An isoleucine on a loop of the target, a colicin immunity protein, offers a hydrophobic side chain right beside a charged aspartate. Against this site lies a helical minibinder of 92 residues.

Target sequence: MKNLDKNFLTETLQLVLDAIELHKNKMPAPLSIDVLNLVRKELEEMIKVMDPQIYTPSYPRFIIDWPDDTGLIEKLVDVDYYYKKIKNTK

Starting binder: MSPAEMEQIERNKRHARQLRRYARYNLGDLVPPEELEEINRILDPLFERAAELAESPDPEDVREFNRIINTLWDLVYRYQKIYRERRRAANQ

The binder's first helix runs past that pair, the target's I64 and D65, to the target helix carrying Y81, K84 and K85. Its third helix meets the target's P60, R61 and Q53. Each candidate below carries one binder mutation and is compared with the incumbent, the best design so far. All structures and binding outcomes are computed, not measured.

## Candidate 1: R11Y

Problem: In helix 1, R11 rests against the target's D65. Is R11Y predicted to improve, impair or maintain binding?

Solution: It likely impairs binding. The tyrosine cannot be placed reliably, but removing a positive charge beside an aspartate is a plausible cost.

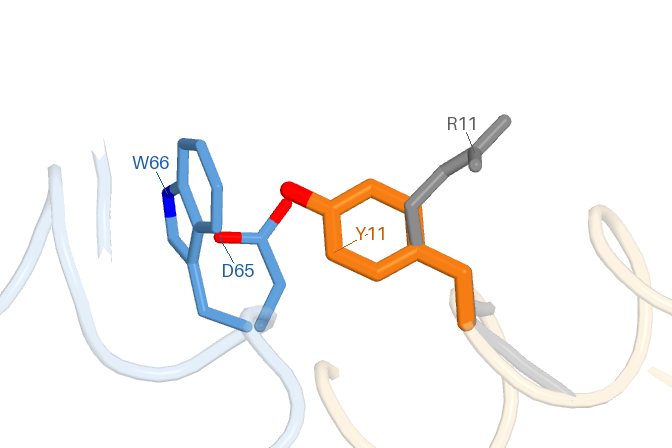
R11Y overlaid on the incumbent's pose, with the old side chain gray, the new one orange, and the target's D65 and W66 blue. In every panel, a dashed line is a polar contact in that particular model; some don't hold up in repeat predictions, and the text doesn't count them.

## Candidate 2: Y25R

Problem: Y25, in helix 1, packs against the target's Y81. Which direction does predicted binding move with Y25R?

Solution: Downward. No dependable pose emerges. In this incumbent, the contact between the two tyrosines may be worth more than anything arginine supplies.

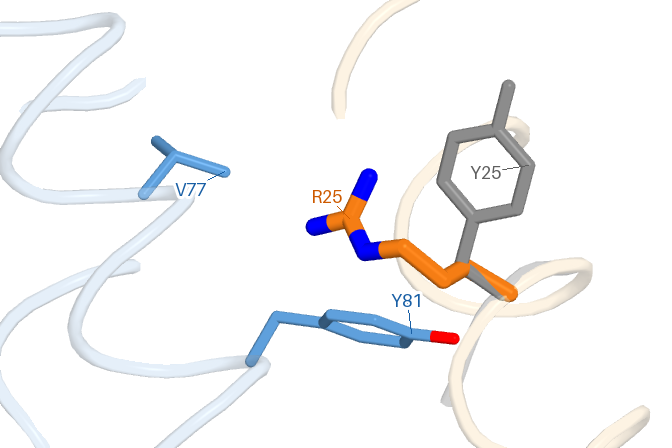
Y25R overlaid on the incumbent's pose, with the target's V77 and Y81.

## Candidate 3: R87E

Problem: R87, in helix 3, has no lasting contact with the target. Does modelled binding survive R87E intact?

Solution: Yes, and it improves greatly, so R87E is carried forward. The glutamate only grazes the target's K87. Replacing a positive charge with a negative one near that lysine probably turns repulsion into attraction.

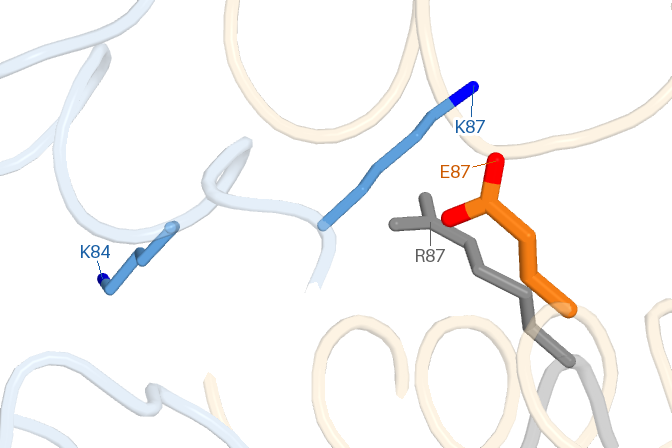
R87E with the target's K84 and K87.

## Candidate 4: Y22R

Problem: Y22, in helix 1, lies on the target's P60 and hydrogen-bonds to its D80 and K84. How does Y22R change predicted affinity?

Solution: It probably lowers it sharply. The arginine's position is uncertain, but it has no ring to lay on proline and may bring unwelcome positive charge toward the lysine.

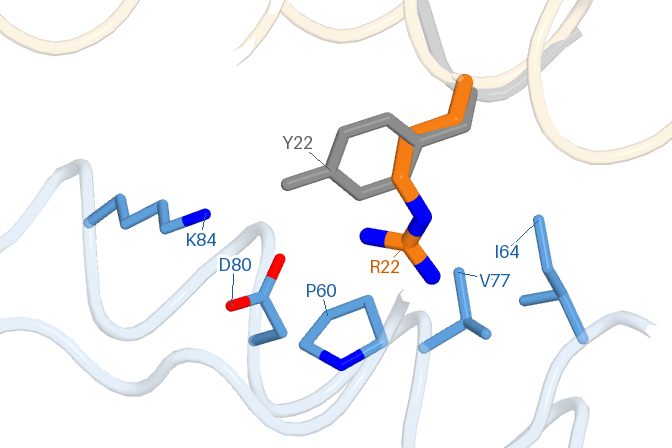
Y22R overlaid on the incumbent's pose, with the target's P60, D80 and K84.

## Candidate 5: H15E

Problem: H15, in helix 1, sits against the target's I64 and D65. Which is expected to bind more tightly, the H15E variant or the incumbent?

Solution: The incumbent, by far. The variant has no trustworthy pose. Glutamate plausibly repels the aspartate and makes a poor neighbour for the isoleucine.

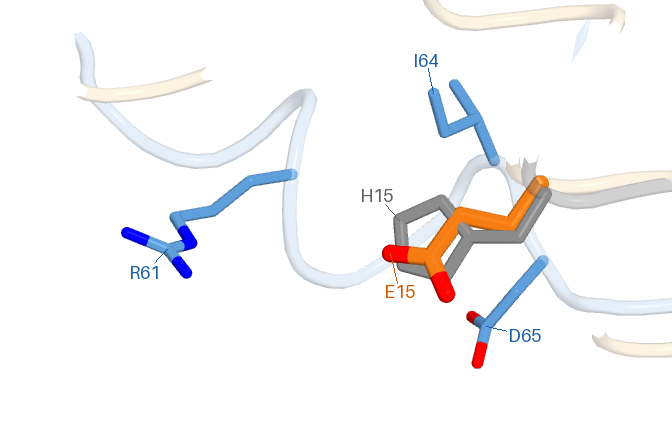
H15E with the target's R61, I64 and D65.

## Candidate 6: R11M

Problem: In the incumbent's first helix, R11 both touches the target's D65 and forms a salt bridge with it. Estimate whether R11M improves, impairs or maintains binding.

Solution: It is predicted to impair binding. Methionine still touches D65, but the salt bridge goes, as does a hydrogen bond from binder Q80 to target K84. Packing alone seems unable to replace the charge.

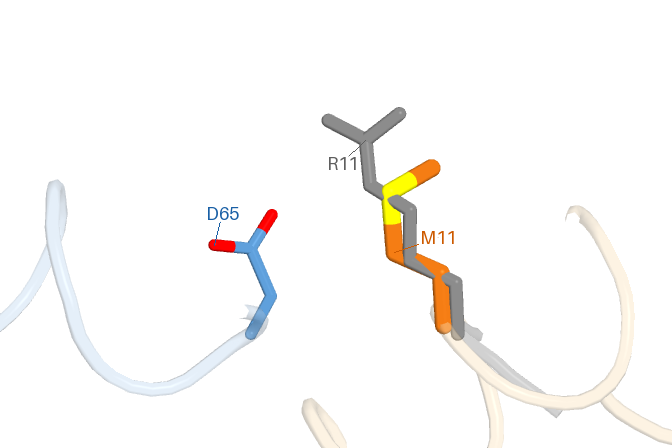
R11M with the target's D65.

## Candidate 7: R88S

Problem: R88, in helix 3, leans on the target's Q53. Which direction does predicted binding move with R88S?

Solution: Nowhere; it stays about flat, and the incumbent remains. Serine hardly reaches Q53, suggesting that this contact contributes little.

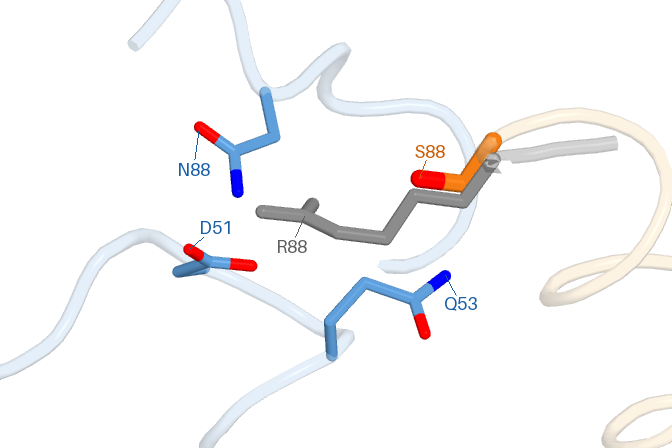
R88S with the target's D51, Q53 and N88.

## Candidate 8: H15R

Problem: H15 covers the target's I64 and D65 from helix 1. Does modelled binding survive H15R intact?

Solution: No, it weakens severely, and the arginine finds no settled placement. Since both charges fare badly here, histidine's compact, flat shape may be what the loop accommodates.

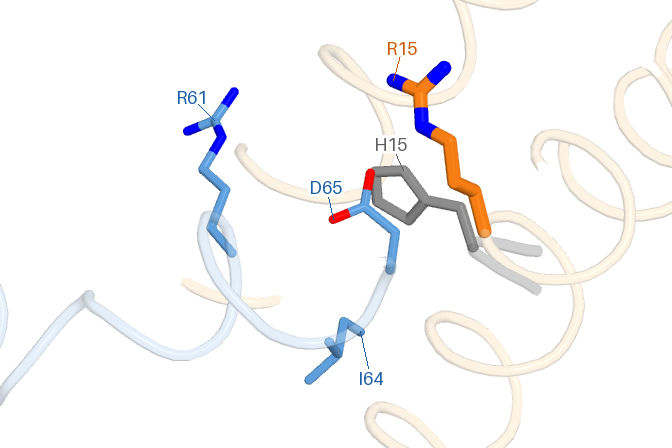
H15R with the target's R61, I64 and D65.

## Candidate 9: W73I

Problem: W73, in helix 3, spans the target's P60, R61 and I64. How does W73I change predicted affinity?

Solution: It probably lowers it a great deal. The new contacts are unresolved. Isoleucine is hydrophobic too, but presumably too small to cover the same surface as tryptophan's broad rings.

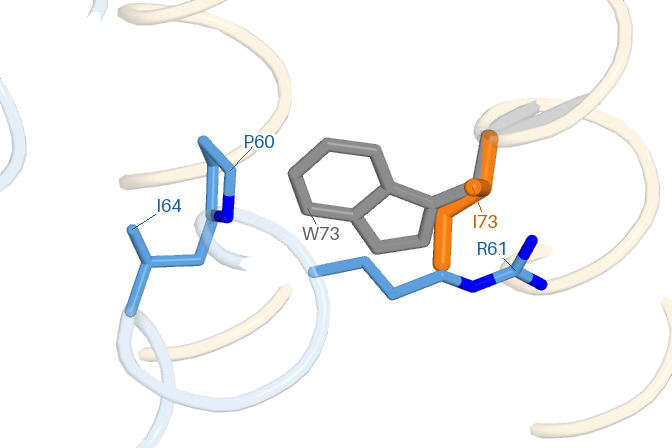
W73I overlaid on the incumbent's pose, with the target's P60, R61 and I64.

## Candidate 10: D29Y

Problem: D29, in helix 1, hydrogen-bonds to the target's Y81 and forms a salt bridge with its K85. Which is expected to bind more tightly, the D29Y variant or the incumbent?

Solution: The incumbent, by a wide margin. The variant's geometry is uncertain, but a bulky, neutral tyrosine cannot keep the salt bridge, which probably contributes to the loss.

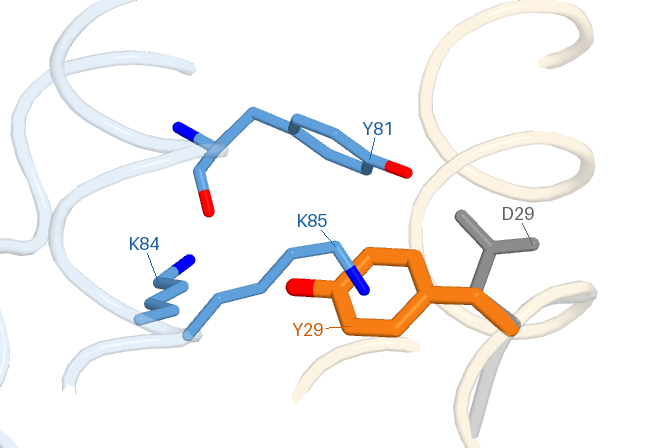
D29Y overlaid on the incumbent's pose, with the target's Y81, K84 and K85.

## Candidate 11: R84E

Problem: The binder's R84, in helix 3, makes a backbone hydrogen bond with the target's Q53. Estimate whether R84E improves, impairs or maintains binding.

Solution: Impaired binding is the prediction. Glutamate holds no consistent contact, and binder Q80 loses its hydrogen bond to target K84. The charge reversal that helps at binder position 87 does not transfer, perhaps because arginine's reach matters here.

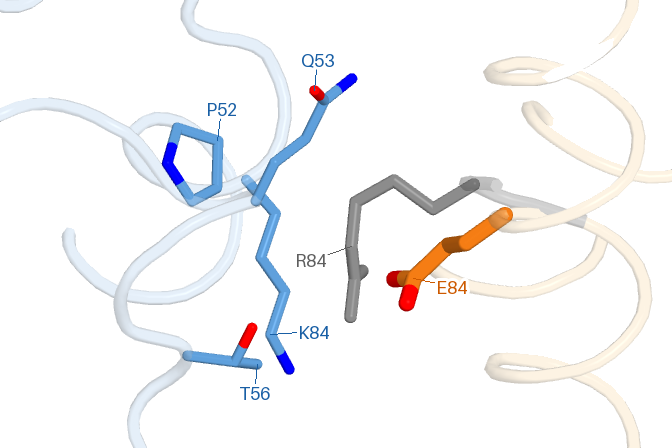
R84E with the target's P52, Q53, T56 and K84.

## Candidate 12: Y77E

Problem: Y77, in helix 3, hydrogen-bonds to the backbone of the target's S58. Which direction does predicted binding move with Y77E?

Solution: Upward, and Y77E joins R87E in the incumbent. The glutamate forms a salt bridge with the target's R61. Elsewhere, binder D29 gains packing against target Y81, while binder Q80 loses its bond to target K84. The new charge pair likely outweighs the lost hydrogen bonds.

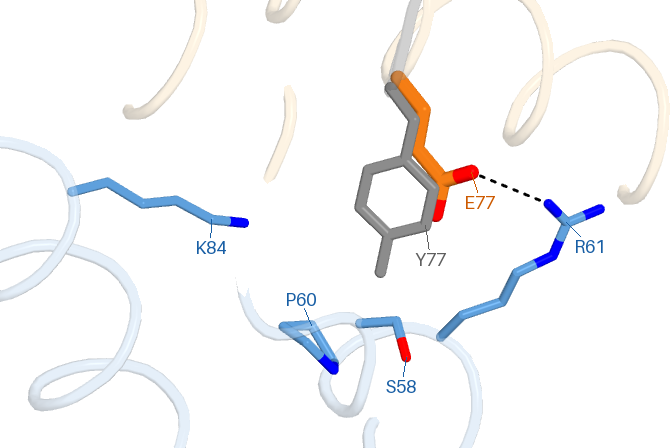
Y77E with the target's S58, P60, R61 and K84.

## Candidate 13: Y22M

Problem: Y22, in helix 1, now rests on the target's P60 and hydrogen-bonds to its K84. Does modelled binding survive Y22M intact?

Solution: No, it weakens drastically, with no reliable pose to inspect. Neutral methionine suffers as arginine does, suggesting that the position needs tyrosine's ring, its hydroxyl or both.

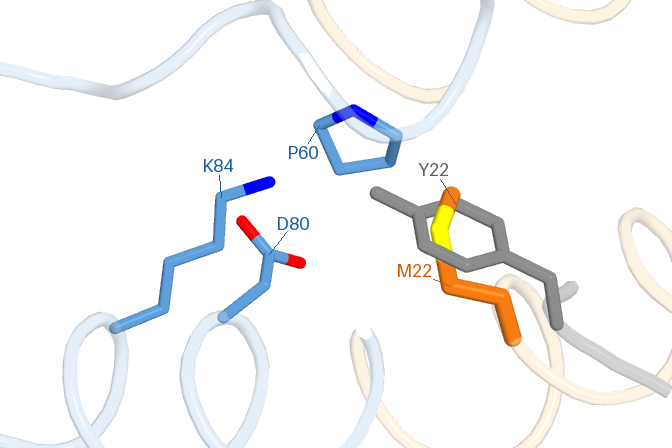
Y22M with the target's P60, D80 and K84.

## Candidate 14: R11N

Problem: R11, in helix 1, retains its packing and salt bridge with the target's D65. How does R11N change predicted affinity?

Solution: It probably lowers it. Asparagine makes no stable contact, and binder R14 and H15 lose their packing against target D65 and I64, respectively. Binder R14 and R84 gain hydrogen bonds to the target's backbone, but these apparently cannot replace a long, positive side chain.

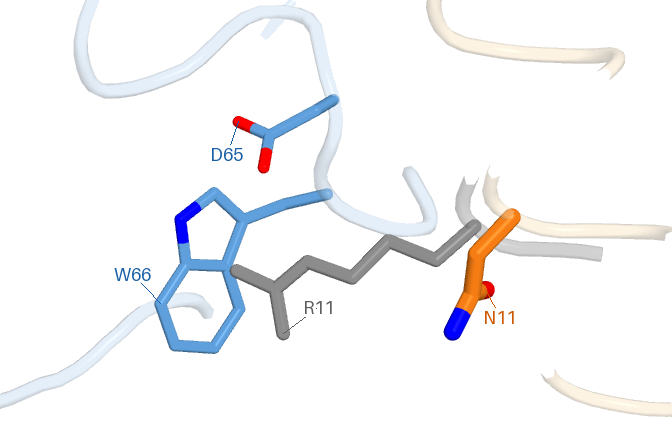
R11N with the target's D65 and W66.

## Candidate 15: R84K

Problem: The binder's R84, in helix 3, now touches the target's Q53 and sits near its similarly charged K84. Which is expected to bind more tightly, the R84K variant or the incumbent?

Solution: The incumbent. The new lysine hydrogen-bonds to the backbone of target K84, but leaves Q53 and approaches the target's positive K87. Binder D29 also stops packing against target Y81. Arginine's shape, more than its charge alone, seems to count.

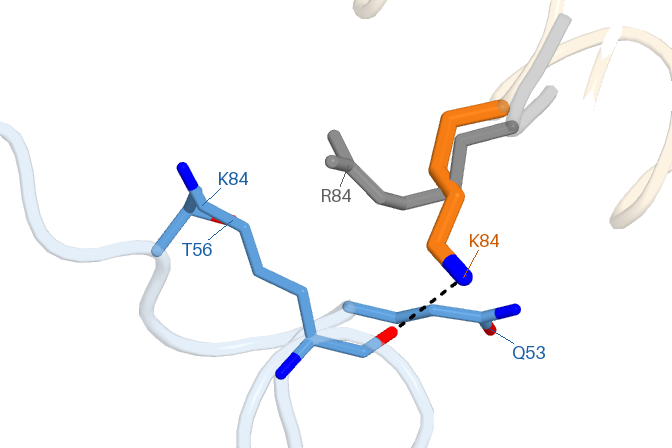
R84K with the target's Q53, T56 and K84.

## Candidate 16: Y25R

Problem: With R87E and Y77E in place, Y25 in helix 1 only brushes the target's Y81. Estimate whether Y25R improves, impairs or maintains binding.

Solution: It is predicted to improve binding and is carried forward. Arginine lies against Y81 and forms a salt bridge with the target's D78, while binder N26 and Q80 gain hydrogen bonds to target K84. The same mutation loses in candidate 2. Here the tyrosine makes less contact, so there may be less to give up.

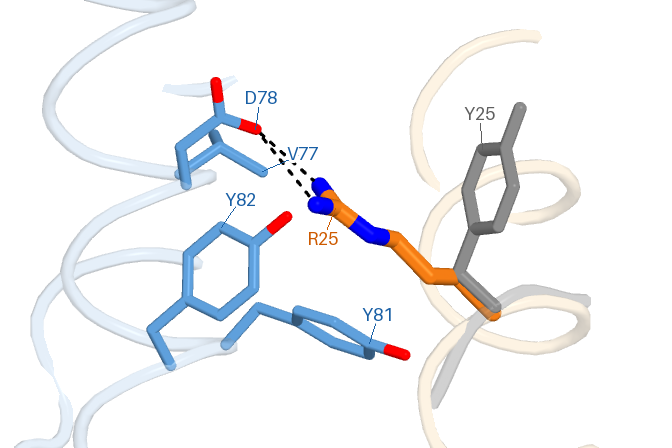
Y25R with the target's V77, D78, Y81 and Y82.

## Candidate 17: H15V

Problem: H15, in helix 1, still nestles against the target's I64 and D65. Which direction does predicted binding move with H15V?

Solution: Steeply downward. Valine touches D65 but not I64, and binder R14 and D29 lose packing against target D65 and K85, respectively. A short, branched side chain apparently cannot reproduce the fit of histidine's ring.

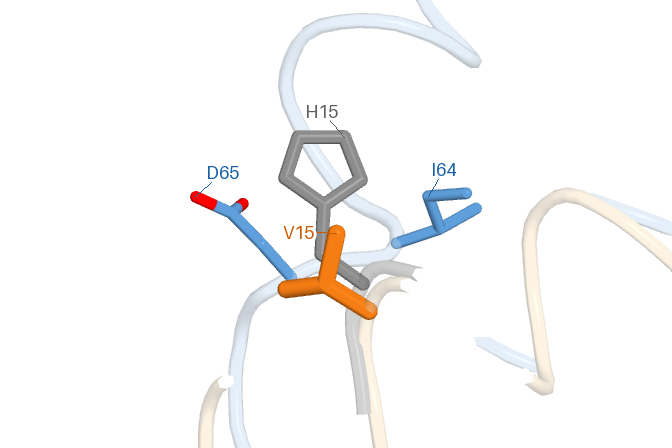
H15V with the target's I64 and D65.

## Candidate 18: E37R

Problem: E37, in helix 2, makes no persistent contact with the target. Does modelled binding survive E37R intact?

Solution: Yes, essentially unchanged, and the incumbent stays. Binder N26 loses its hydrogen bond to target K84 at no evident cost. Arginine does not engage the target either, so this position is probably too remote for its charge to matter.

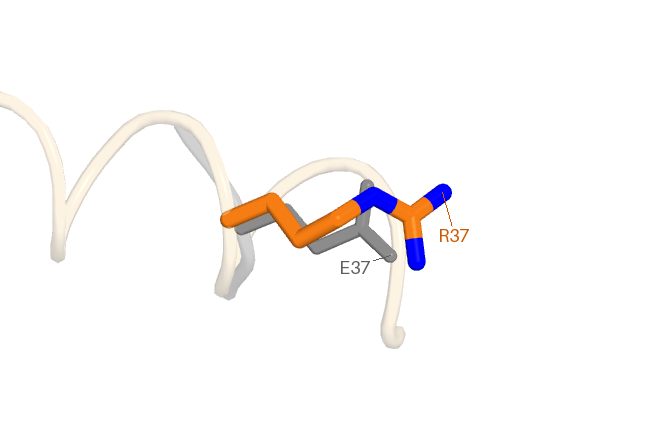
E37R, with no target residue near enough to draw.

## Candidate 19: Q18W

Problem: Q18, in helix 1, contacts the target's I64. How does Q18W change predicted affinity?

Solution: It probably lowers it. Tryptophan keeps I64 and also reaches the target's E74 and V77, so the contacts do not explain the decline.

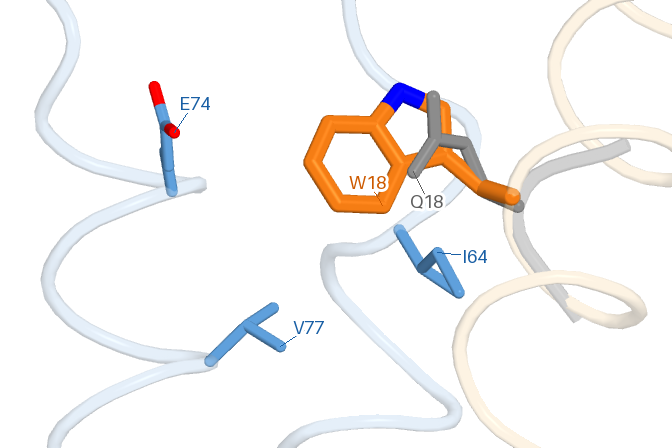
Q18W with the target's I64, E74 and V77.

## The resulting design

The best design overall is candidate 16, which combines Y25R, Y77E and R87E. It is predicted to bind far better than the start. In its confidently modelled interface, binder E87 forms a salt bridge with target K87.

Final binder: MSPAEMEQIERNKRHARQLRRYARRNLGDLVPPEELEEINRILDPLFERAAELAESPDPEDVREFNRIINTLWDLVERYQKIYRERERAANQ

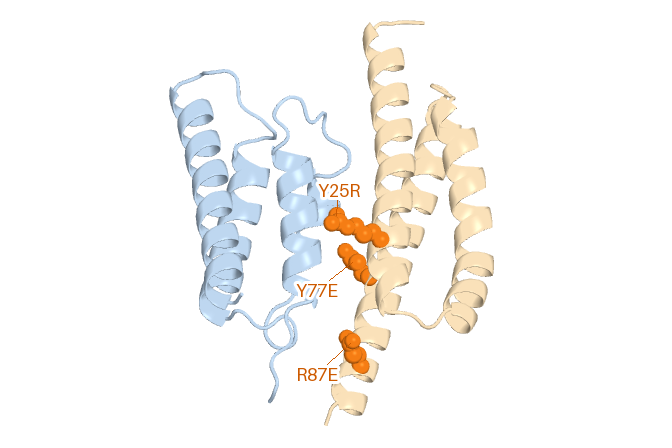
The final complex, with the target pale blue, the binder pale orange, and side chains that differ from the start as orange spheres.

## What this target wants

The predictions favor rings on the binder around the target's P60 and I64: histidine at 15, tyrosine at 22 and tryptophan at 73. They also favor aspartate at 29, facing the target's Y81 and K85. Every replacement tried at these positions carries a large predicted penalty.

Around that core, they favor complementary charges. Binder R11 pairs with target D65, binder E77 joins its neighbour D74 at target R61, and binder E87 meets target K87. Binder R25 pairs with target D78, but its benefit appears only in the design already carrying E77 and E87.

The predictions argue against trading the core rings for flexible or branched side chains, removing the charge at binder position 11 or 29, replacing binder R84 with lysine or glutamate, and enlarging binder Q18 to tryptophan. Binder positions 37 and 88 tolerate the changes tried, without gain.